Mutating a minibinder against a DUF695 domain-containing protein

The target is a DUF695 domain-containing protein from Bacteroidota.

Target sequence: MAKARCFDIALIKFKEIQNRFPHLIMTLDYDDEFVDLSMEIPKQSGIDFDICLNLQNEDELHIVTNYLWCQFFSAHSELLVEKFFESVVGLINGNYRILQYVRNDEVYKAFLQKPKDDNWETIYKGYQKIRMPWTTVKKNVIQNGKDSKLITIHKVNS

Starting binder sequence: MSDLSDVEEAEGVRALLSRKGKLYVSDPDGKKRQVPLANGEDPSDIEIPEEAAVYQDDDGRFFFLDKNGERHYIFNFFFDEEQ

Folding the sequences together gives this model.
């Protein structure tokens, strides 16, 4: 019962995304090996990086890219479903960006951000726990339709 | 054989490669989630065992070993900032 509702909700939203961008290739997959519903948006003209959208484990909405993995628990929440939808649309149309923090050539945290006033509002955070004391941090900005920028940040702590 | 003396195996956690070349992690409850590799690697380029054990190093990072014994780190499980 609840599983069928989340599937219908996800399918409606995945199709709304397809309809919003009718010129982009987005492939629905109802027979995925491990997920309940998948939509692949490959790198193509107008899309600088692969985006995979999943409904997993009955009610989990996921955005998977090589730069950030976002999980929205759950598809029962209209608020989180809309946050998922707006995030996908924003990533595709280039209004949202991914900000990665990189240490020693390794990403240790990443933020999904939307514009707010003259700045960026973080709406999703992903991170790894890192105990290393080295201090040089680089920022990598991934935004569809814009070149990636790598910014070196000098030592922050003492 | 990789040297695993400084790492702990994550019990009940397995790395899986789908037929479409997507990387998944199965947790102890059997739930599967597609995960990216930490360095933006393409999972389809990795010779992963059918089901690979997942290990955690002393920095808290998760990785699995390919068929050649080389480590591939998983971009950590991310969730909403309600924390």
């Amino acid at each position: 019962m609840a599983k069928a509702r989340c599937f219908d909700i996800a399918l409606i939203k995945f199709k709304e995304i397809q309809n919003r961008f009718p010129h982009l290739i987005m492939t629905l997959d109802y027979d995925d090996e491990f997920v309940d519903l998948s939509m692949e948006i490959p790198k193509q003209s107008g899309i600088d990086f692969d985006i995979c959208l999943n409904l997993q484990n009955e009610d989990e909405l996921h955005i998977v890219t090589n730069y950030l993995w976002c999980q929205f628990f759950s598809a029962h929440s209209e608020l989180l479903v809309e946050k998922f939808f707006e995030s996908v649309v924003g990533l595709i149309n280039g209004n949202y960006r991914i900000l990665q923090y990189v240490r020693n050539d390794e990403v240790y945290k990443a933020f999904l951000q939307k514009p707010k006033d003259d700045n960026w509002e973080t709406i999703y955070k992903g991170y790894q726990k890192i105990r290393m004391p080295w201090t040089t941090v680089k920022k990598n900005v991934i935004q569809n339709g814009k070149d990636s920028k790598l910014i070196t940040i000098h030592k922050v702590n003492s | 054989m990789s040297d695993l003396s400084d790492v702990e195996e994550a019990e009940g956690v397995r790395a899986l490669l789908s037929r479409k070349g997507k990387l998944y992690v199965s947790d102890p409850d059997g739930k599967k989630r597609q995960v990216p590799l930490a360095n933006g690697e393409d999972p389809s380029d990795i010779e992963i065992p059918e089901e690979a054990a997942v290990y955690q190093d002393d920095d808290g990072r998760f990785f699995f070993l390919d068929k050649n014994g080389e480590r591939h780190y998983i971009f950590n499980f991310f969730f909403d900032e309600e924390q």

None of these binders has been made or tested, so every structure and binding effect described here is a prediction.

1. The first variant changes binder lysine 22 to tyrosine, lysine 32 to asparagine, glutamine 34 to isoleucine and phenylalanine 79 to leucine. Lys22 forms salt bridges with target Asp32 and Glu40, Lys32 and Gln34 hydrogen-bond through their backbones to target Gln56, and Phe79 grazes target Gln71 and Tyr124. Predicted affinity is far lower, and the starting design remains the current lead. The variant cannot be placed reliably on the target. Losing the salt bridges is a plausible cause, but no mutation can be singled out.

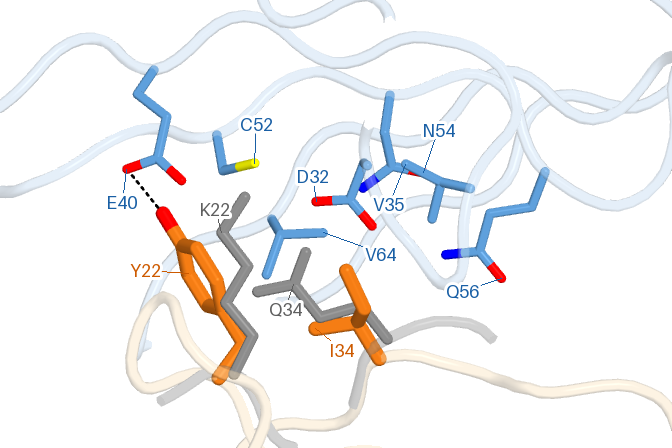
Glutamine 34 to isoleucine and lysine 22 to tyrosine, with old side chains gray, new ones orange, and target residues including Asp32, Glu40 and Asn54 blue. In every panel, a dashed line is a polar contact in that particular model; the description keeps to bonds found in a majority of the models.

2. Next come leucine 16 to methionine and arginine 61 to leucine. Binder Leu16 rests on target Phe34, while Arg61 pairs with target Glu106. The ranking is essentially unchanged, and neither mutation is kept. Met16 still meets Phe34, and Leu61 lies against target Gln128 and Ile130, so new packing may offset the lost salt bridge.

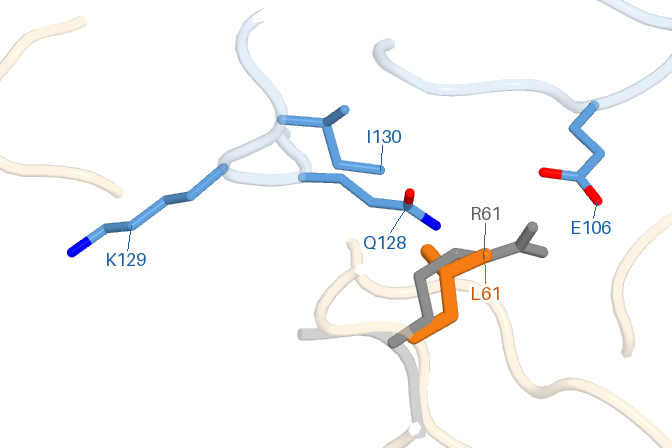
Arginine 61 to leucine, with target Glu106, Gln128 and Ile130.

3. Phenylalanine 77 to asparagine alters a binder loop residue that lies against target Trp69. Predicted affinity holds about level, so the current lead stays. Asn77 still touches Trp69 and hydrogen-bonds to the target backbone at Trp69 and Tyr127. Polar contacts can apparently stand in for the ring here.

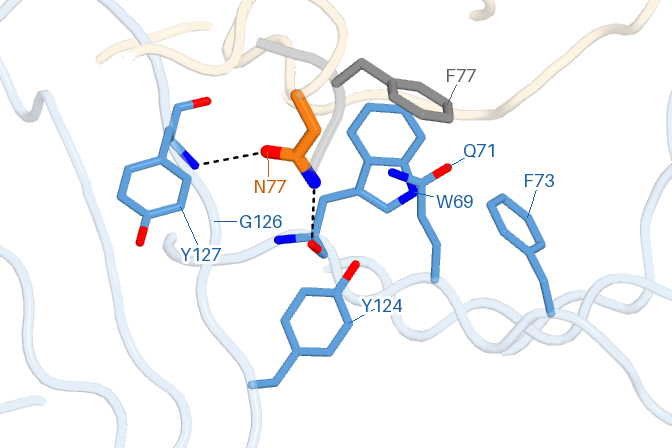
Phenylalanine 77 to asparagine, near target Trp69 and Tyr127.

4. In the same loop, phenylalanine 75 to valine shrinks a side chain that contacts target Tyr67 and Val107. This variant is expected to be a weaker binder and is dropped. Its modelled position is uncertain, but a short, branched valine probably cannot reach across this hydrophobic patch.

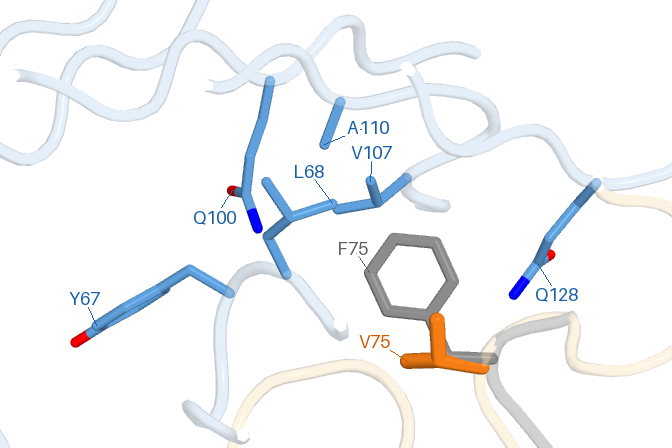
Phenylalanine 75 to valine, with target Tyr67, Leu68 and Val107.

5. This variant combines lysine 20 to arginine with tyrosine 24 to leucine. Binder Lys20 forms a salt bridge with target Asp29, and Tyr24 covers target Phe34 and Val35 while hydrogen-bonding to target Asp32. It ranks far worse and is discarded. There is no dependable model of the complex. Since arginine preserves the positive charge, the missing aromatic ring is the likelier cause.

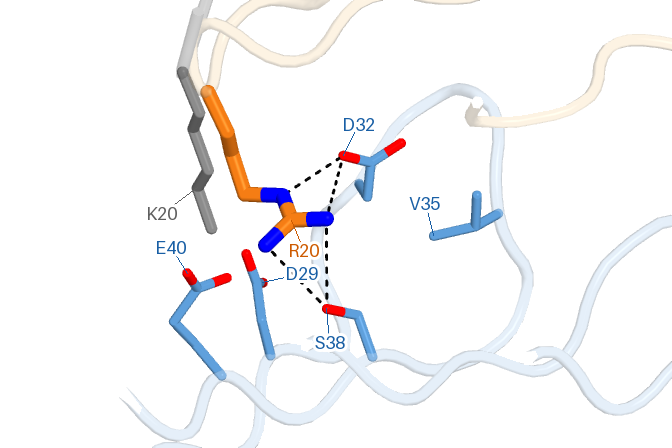
Lysine 20 to arginine, near target Asp29, Asp32 and Glu40.

6. Alanine 38 to leucine enlarges a binder loop residue that only brushes target Val107. Expected binding is much the same, and alanine stays. Leu38 now sits against Val107, while elsewhere the binder gains packing with target Leu68 and loses some with target Glu40. An added hydrophobic contact need not bring a net gain.

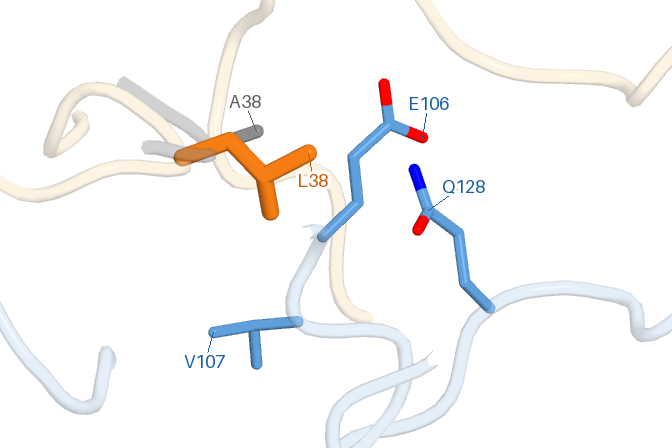
Alanine 38 to leucine, beside target Glu106 and Val107.

7. Four mutations arrive together: arginine 19 to lysine, phenylalanine 75 to methionine, phenylalanine 79 to lysine and glutamate 82 to alanine. Binder Arg19 has a salt bridge and a backbone hydrogen bond to target Glu33, Phe75 meets target Tyr67 and Val107, and the other two make little or no contact. Predicted affinity is higher, and this becomes the current lead. Lys19 keeps only the backbone bond, and Lys79 and Ala82 have no lasting partners. Met75 reaches target Leu68 as well as Tyr67 and Val107. Its long, flexible chain may suit the patch better than valine does, although the gain belongs to the whole set.

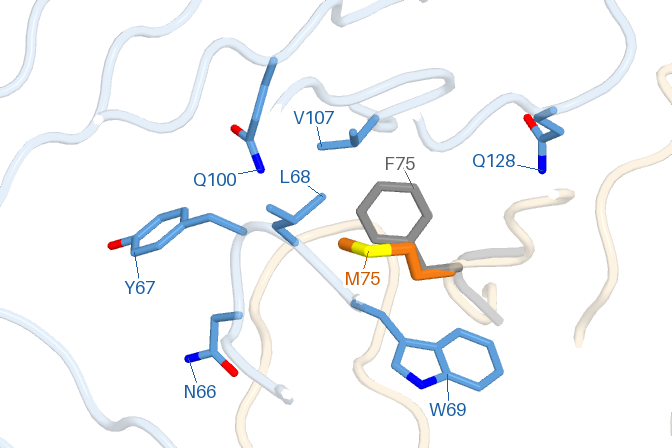
Phenylalanine 75 to methionine, with target Tyr67, Leu68 and Val107.

8. Aspartate 80 to asparagine removes a charge from a binder strand, at a residue that touches and hydrogen-bonds to target Tyr127. The variant ranks better and takes over as the current lead. Asn80 lies against target Tyr124, binder Phe78 meets Tyr127, and binder Asn76 hydrogen-bonds to target Gln128. The neutral amide seems to let this whole segment settle more favorably.

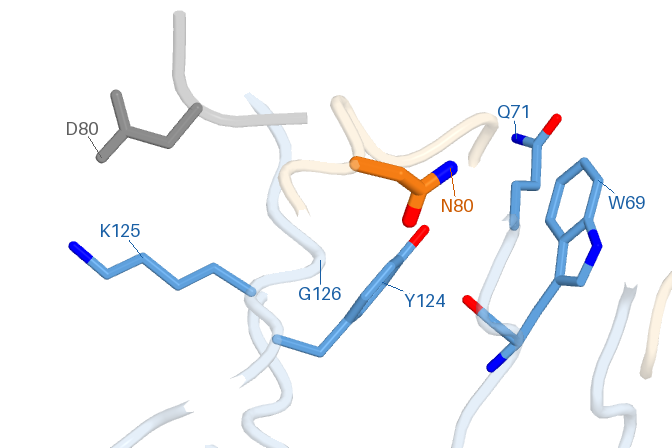
Aspartate 80 to asparagine, with the old binder laid onto the new pose, near target Tyr124, Lys125 and Gly126.

9. Tyrosine 24 to leucine is now paired with alanine 82 to asparagine. In the current lead, Tyr24 covers target Phe34 and Val35, and Ala82 skims target Lys83 and Ile123. A far weaker binder is predicted, and both mutations are dropped. Leu24 reaches Phe34 but not Val35, and binder Leu16 loses Phe34 too. Asn82 remains marginal, so the evidence again points to the ring at position 24.

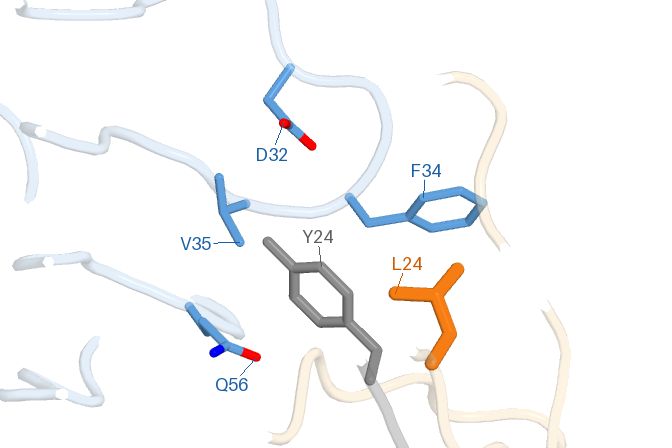
Tyrosine 24 to leucine, with target Phe34 and Val35.

10. Valine 35 to isoleucine adds one carbon to a binder loop residue resting on target Trp69. Predicted affinity is lower, so valine is retained. Ile35 still meets Trp69, but the binder loses the contacts from Asn76 to target Gln128 and from Asn80 to target Tyr124, while gaining others around target Gln71. The extra bulk may nudge the interface into a less favorable arrangement.

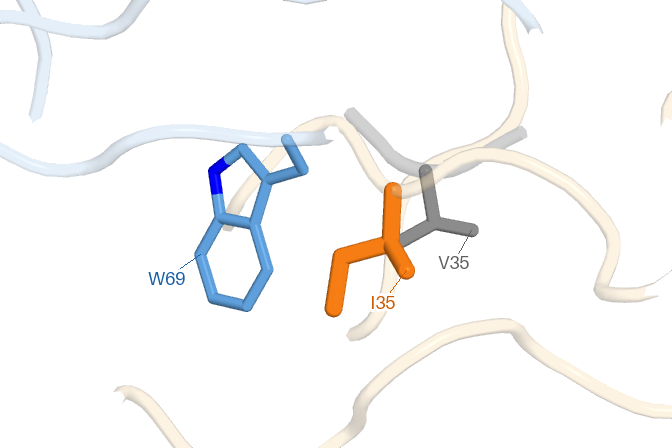
Valine 35 to isoleucine, beside target Trp69.

11. The next mutations are lysine 22 to alanine and aspartate 59 to glutamate. Binder Lys22 bonds to target Ser38 and Glu40, whereas Asp59 scarcely reaches target Arg131. The pair ranks far worse and is not carried forward. Glu59 gains a salt bridge with Arg131, but Ala22 has no stable contact. The likely lesson is that salt bridges are not interchangeable, since the new one does not rescue a variant lacking Lys22.

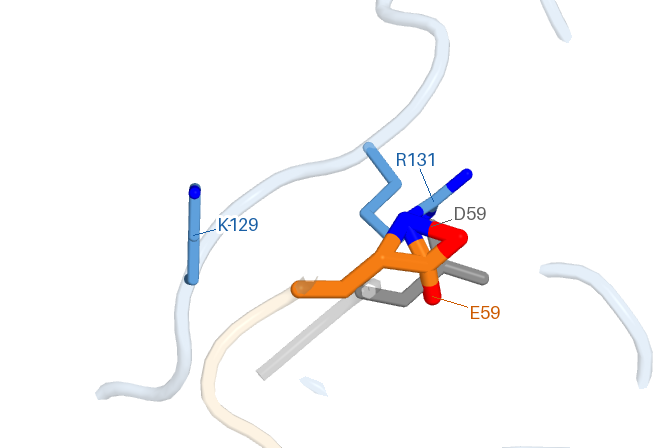
Aspartate 59 to glutamate, with target Lys129 and Arg131.

12. Tyrosine 24 to lysine, made alone, puts a flexible, charged chain where the binder's ring covers target Phe34 and Val35. Predicted affinity is far lower, and the current lead stands. No trustworthy binding geometry emerges. Although target Asp32 is nearby, this position appears to need a broad nonpolar surface more than a complementary charge.

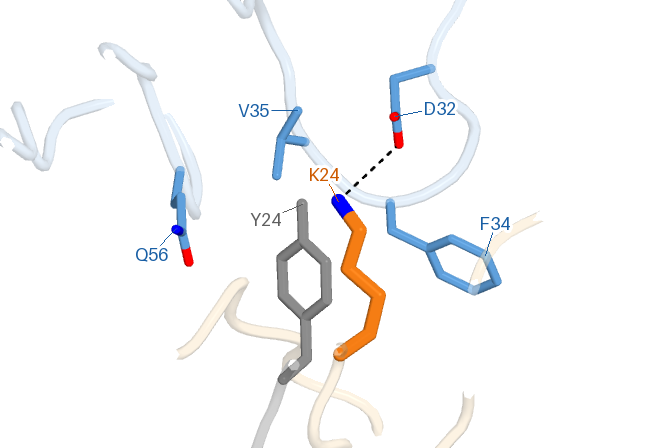
Tyrosine 24 to lysine, near target Asp32, Phe34 and Val35.

13. Phenylalanine 77 to tyrosine and asparagine 80 to glutamine lengthen binder residues that touch target Trp69 and Tyr124, respectively. The result is expected to be a weaker binder and is set aside. Gln80 hydrogen-bonds to Tyr124, but Tyr77 only grazes Trp69, and binder Met75 loses target Val107. Looser packing may outweigh the new bond, and either mutation could be responsible.

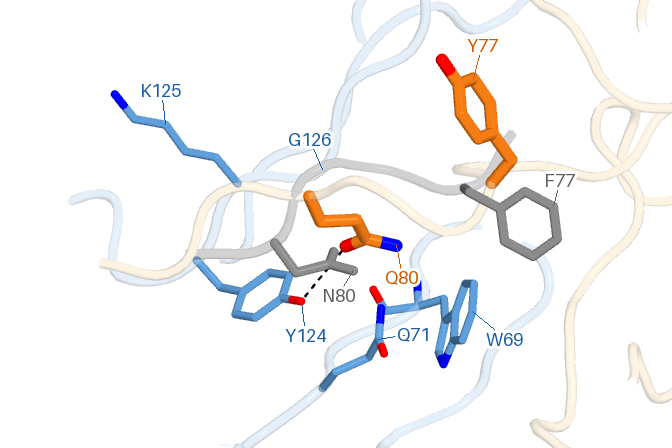
Asparagine 80 to glutamine and phenylalanine 77 to tyrosine, with target Trp69 and Tyr124.

14. Lysine 20 to leucine replaces the binder loop residue that forms a salt bridge with target Asp29. The variant ranks worse, so lysine stays. Leu20 makes only glancing contact with target Asp29 and Asp32. A hydrocarbon cannot pair with these carboxylates, which probably accounts for the decline.

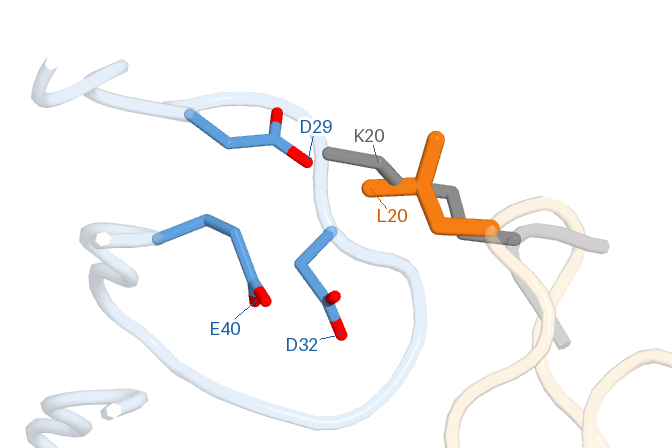
Lysine 20 to leucine, near target Asp29 and Asp32.

15. Here tyrosine 24 to phenylalanine accompanies glycine 40 to asparagine. Binder Tyr24 lies over target Phe34 and Val35, and Gly40, in a loop, just brushes target Asn66. Predicted affinity is far higher, making this the current lead. Phe24 preserves the ring's contacts, and binder Lys22 regains its salt bridge with target Asp32. Asn40 rests on target Tyr67 and hydrogen-bonds to target Gln100, while binder Asn39 bonds to the backbone of target Val107. The hydroxyl seems dispensable and the loop better anchored, but the two contributions cannot be separated.

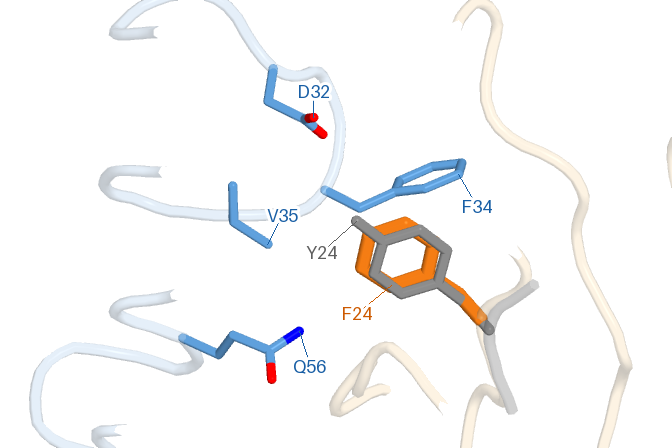
Tyrosine 24 to phenylalanine, with target Asp32, Phe34 and Val35.

16. Lysine 19 to arginine is tried with asparagine 40 to isoleucine. Binder Lys19 contacts target Glu33, and Asn40 engages target Tyr67 and Gln100. This variant ranks far worse and is rejected. Arg19 adds a salt bridge with Glu33, but Ile40 shifts to target Asn66, and the hydrogen bonds from binder positions 39 and 40 disappear. Isoleucine has no polar side-chain group, so losing the loop's anchor is the more plausible, though unproven, explanation.

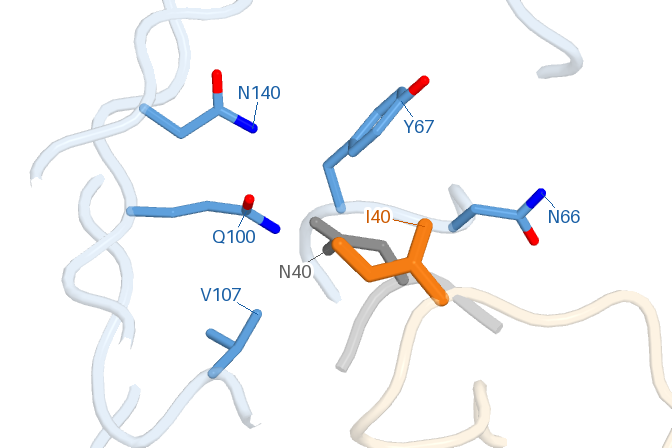
Asparagine 40 to isoleucine, near target Asn66, Tyr67 and Gln100.

17. Phenylalanine 78 to glutamate changes a binder strand residue that shares a backbone hydrogen bond with target Tyr127 and leans on target Gln128. Predicted affinity is about the same, and the current lead is kept. Glu78 has no persistent contact, and binder Asp59 loses its salt bridge with target Arg131. The contacts do not explain why these losses cost so little.

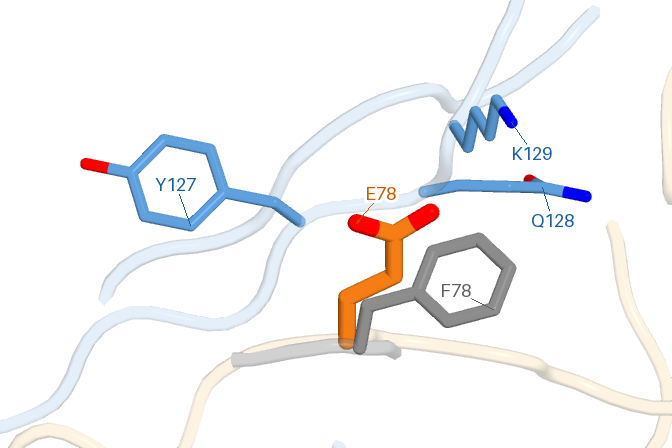
Phenylalanine 78 to glutamate, with target Tyr127, Gln128 and Lys129.

The best design overall is variant 15, which ranks far better than the start and has a confidently predicted interface. It carries arginine 19 to lysine, tyrosine 24 to phenylalanine, glycine 40 to asparagine, phenylalanine 75 to methionine, phenylalanine 79 to lysine, aspartate 80 to asparagine and glutamate 82 to alanine.

Final binder sequence: MSDLSDVEEAEGVRALLSKKGKLFVSDPDGKKRQVPLANNEDPSDIEIPEEAAVYQDDDGRFFFLDKNGERHYIMNFFKNEAQ

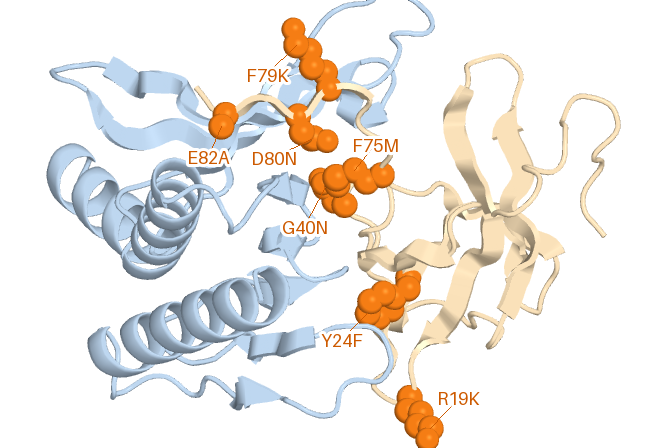
The whole final complex, with the target pale blue, the binder pale orange, and side chains that differ from the start as orange spheres.

Against this target, the predictions favor an aromatic ring at binder position 24 over target Phe34 and Val35, with lysines at 20 and 22 facing the target's acidic Asp29, Asp32 and Glu40. Binder residues 31 to 36 supply hydrogen bonds and packing, and valine is preferred to isoleucine at 35, against target Trp69. Neutral asparagine is favored over aspartate at binder position 80. The best design also has asparagine at 40, bonding to target Gln100, and a long hydrophobic methionine at 75, beside target Leu68 and Trp69, though each arrives with other mutations. Binder positions 16, 38, 61, 77 and 78 tolerate at least some change.

The predictions argue against leucine or lysine at binder position 24, loss of positive charge at 20 or 22, a short branched side chain at 75, and probably a nonpolar one at 40. In these variants, a new salt bridge elsewhere does not make up for losing such an anchor.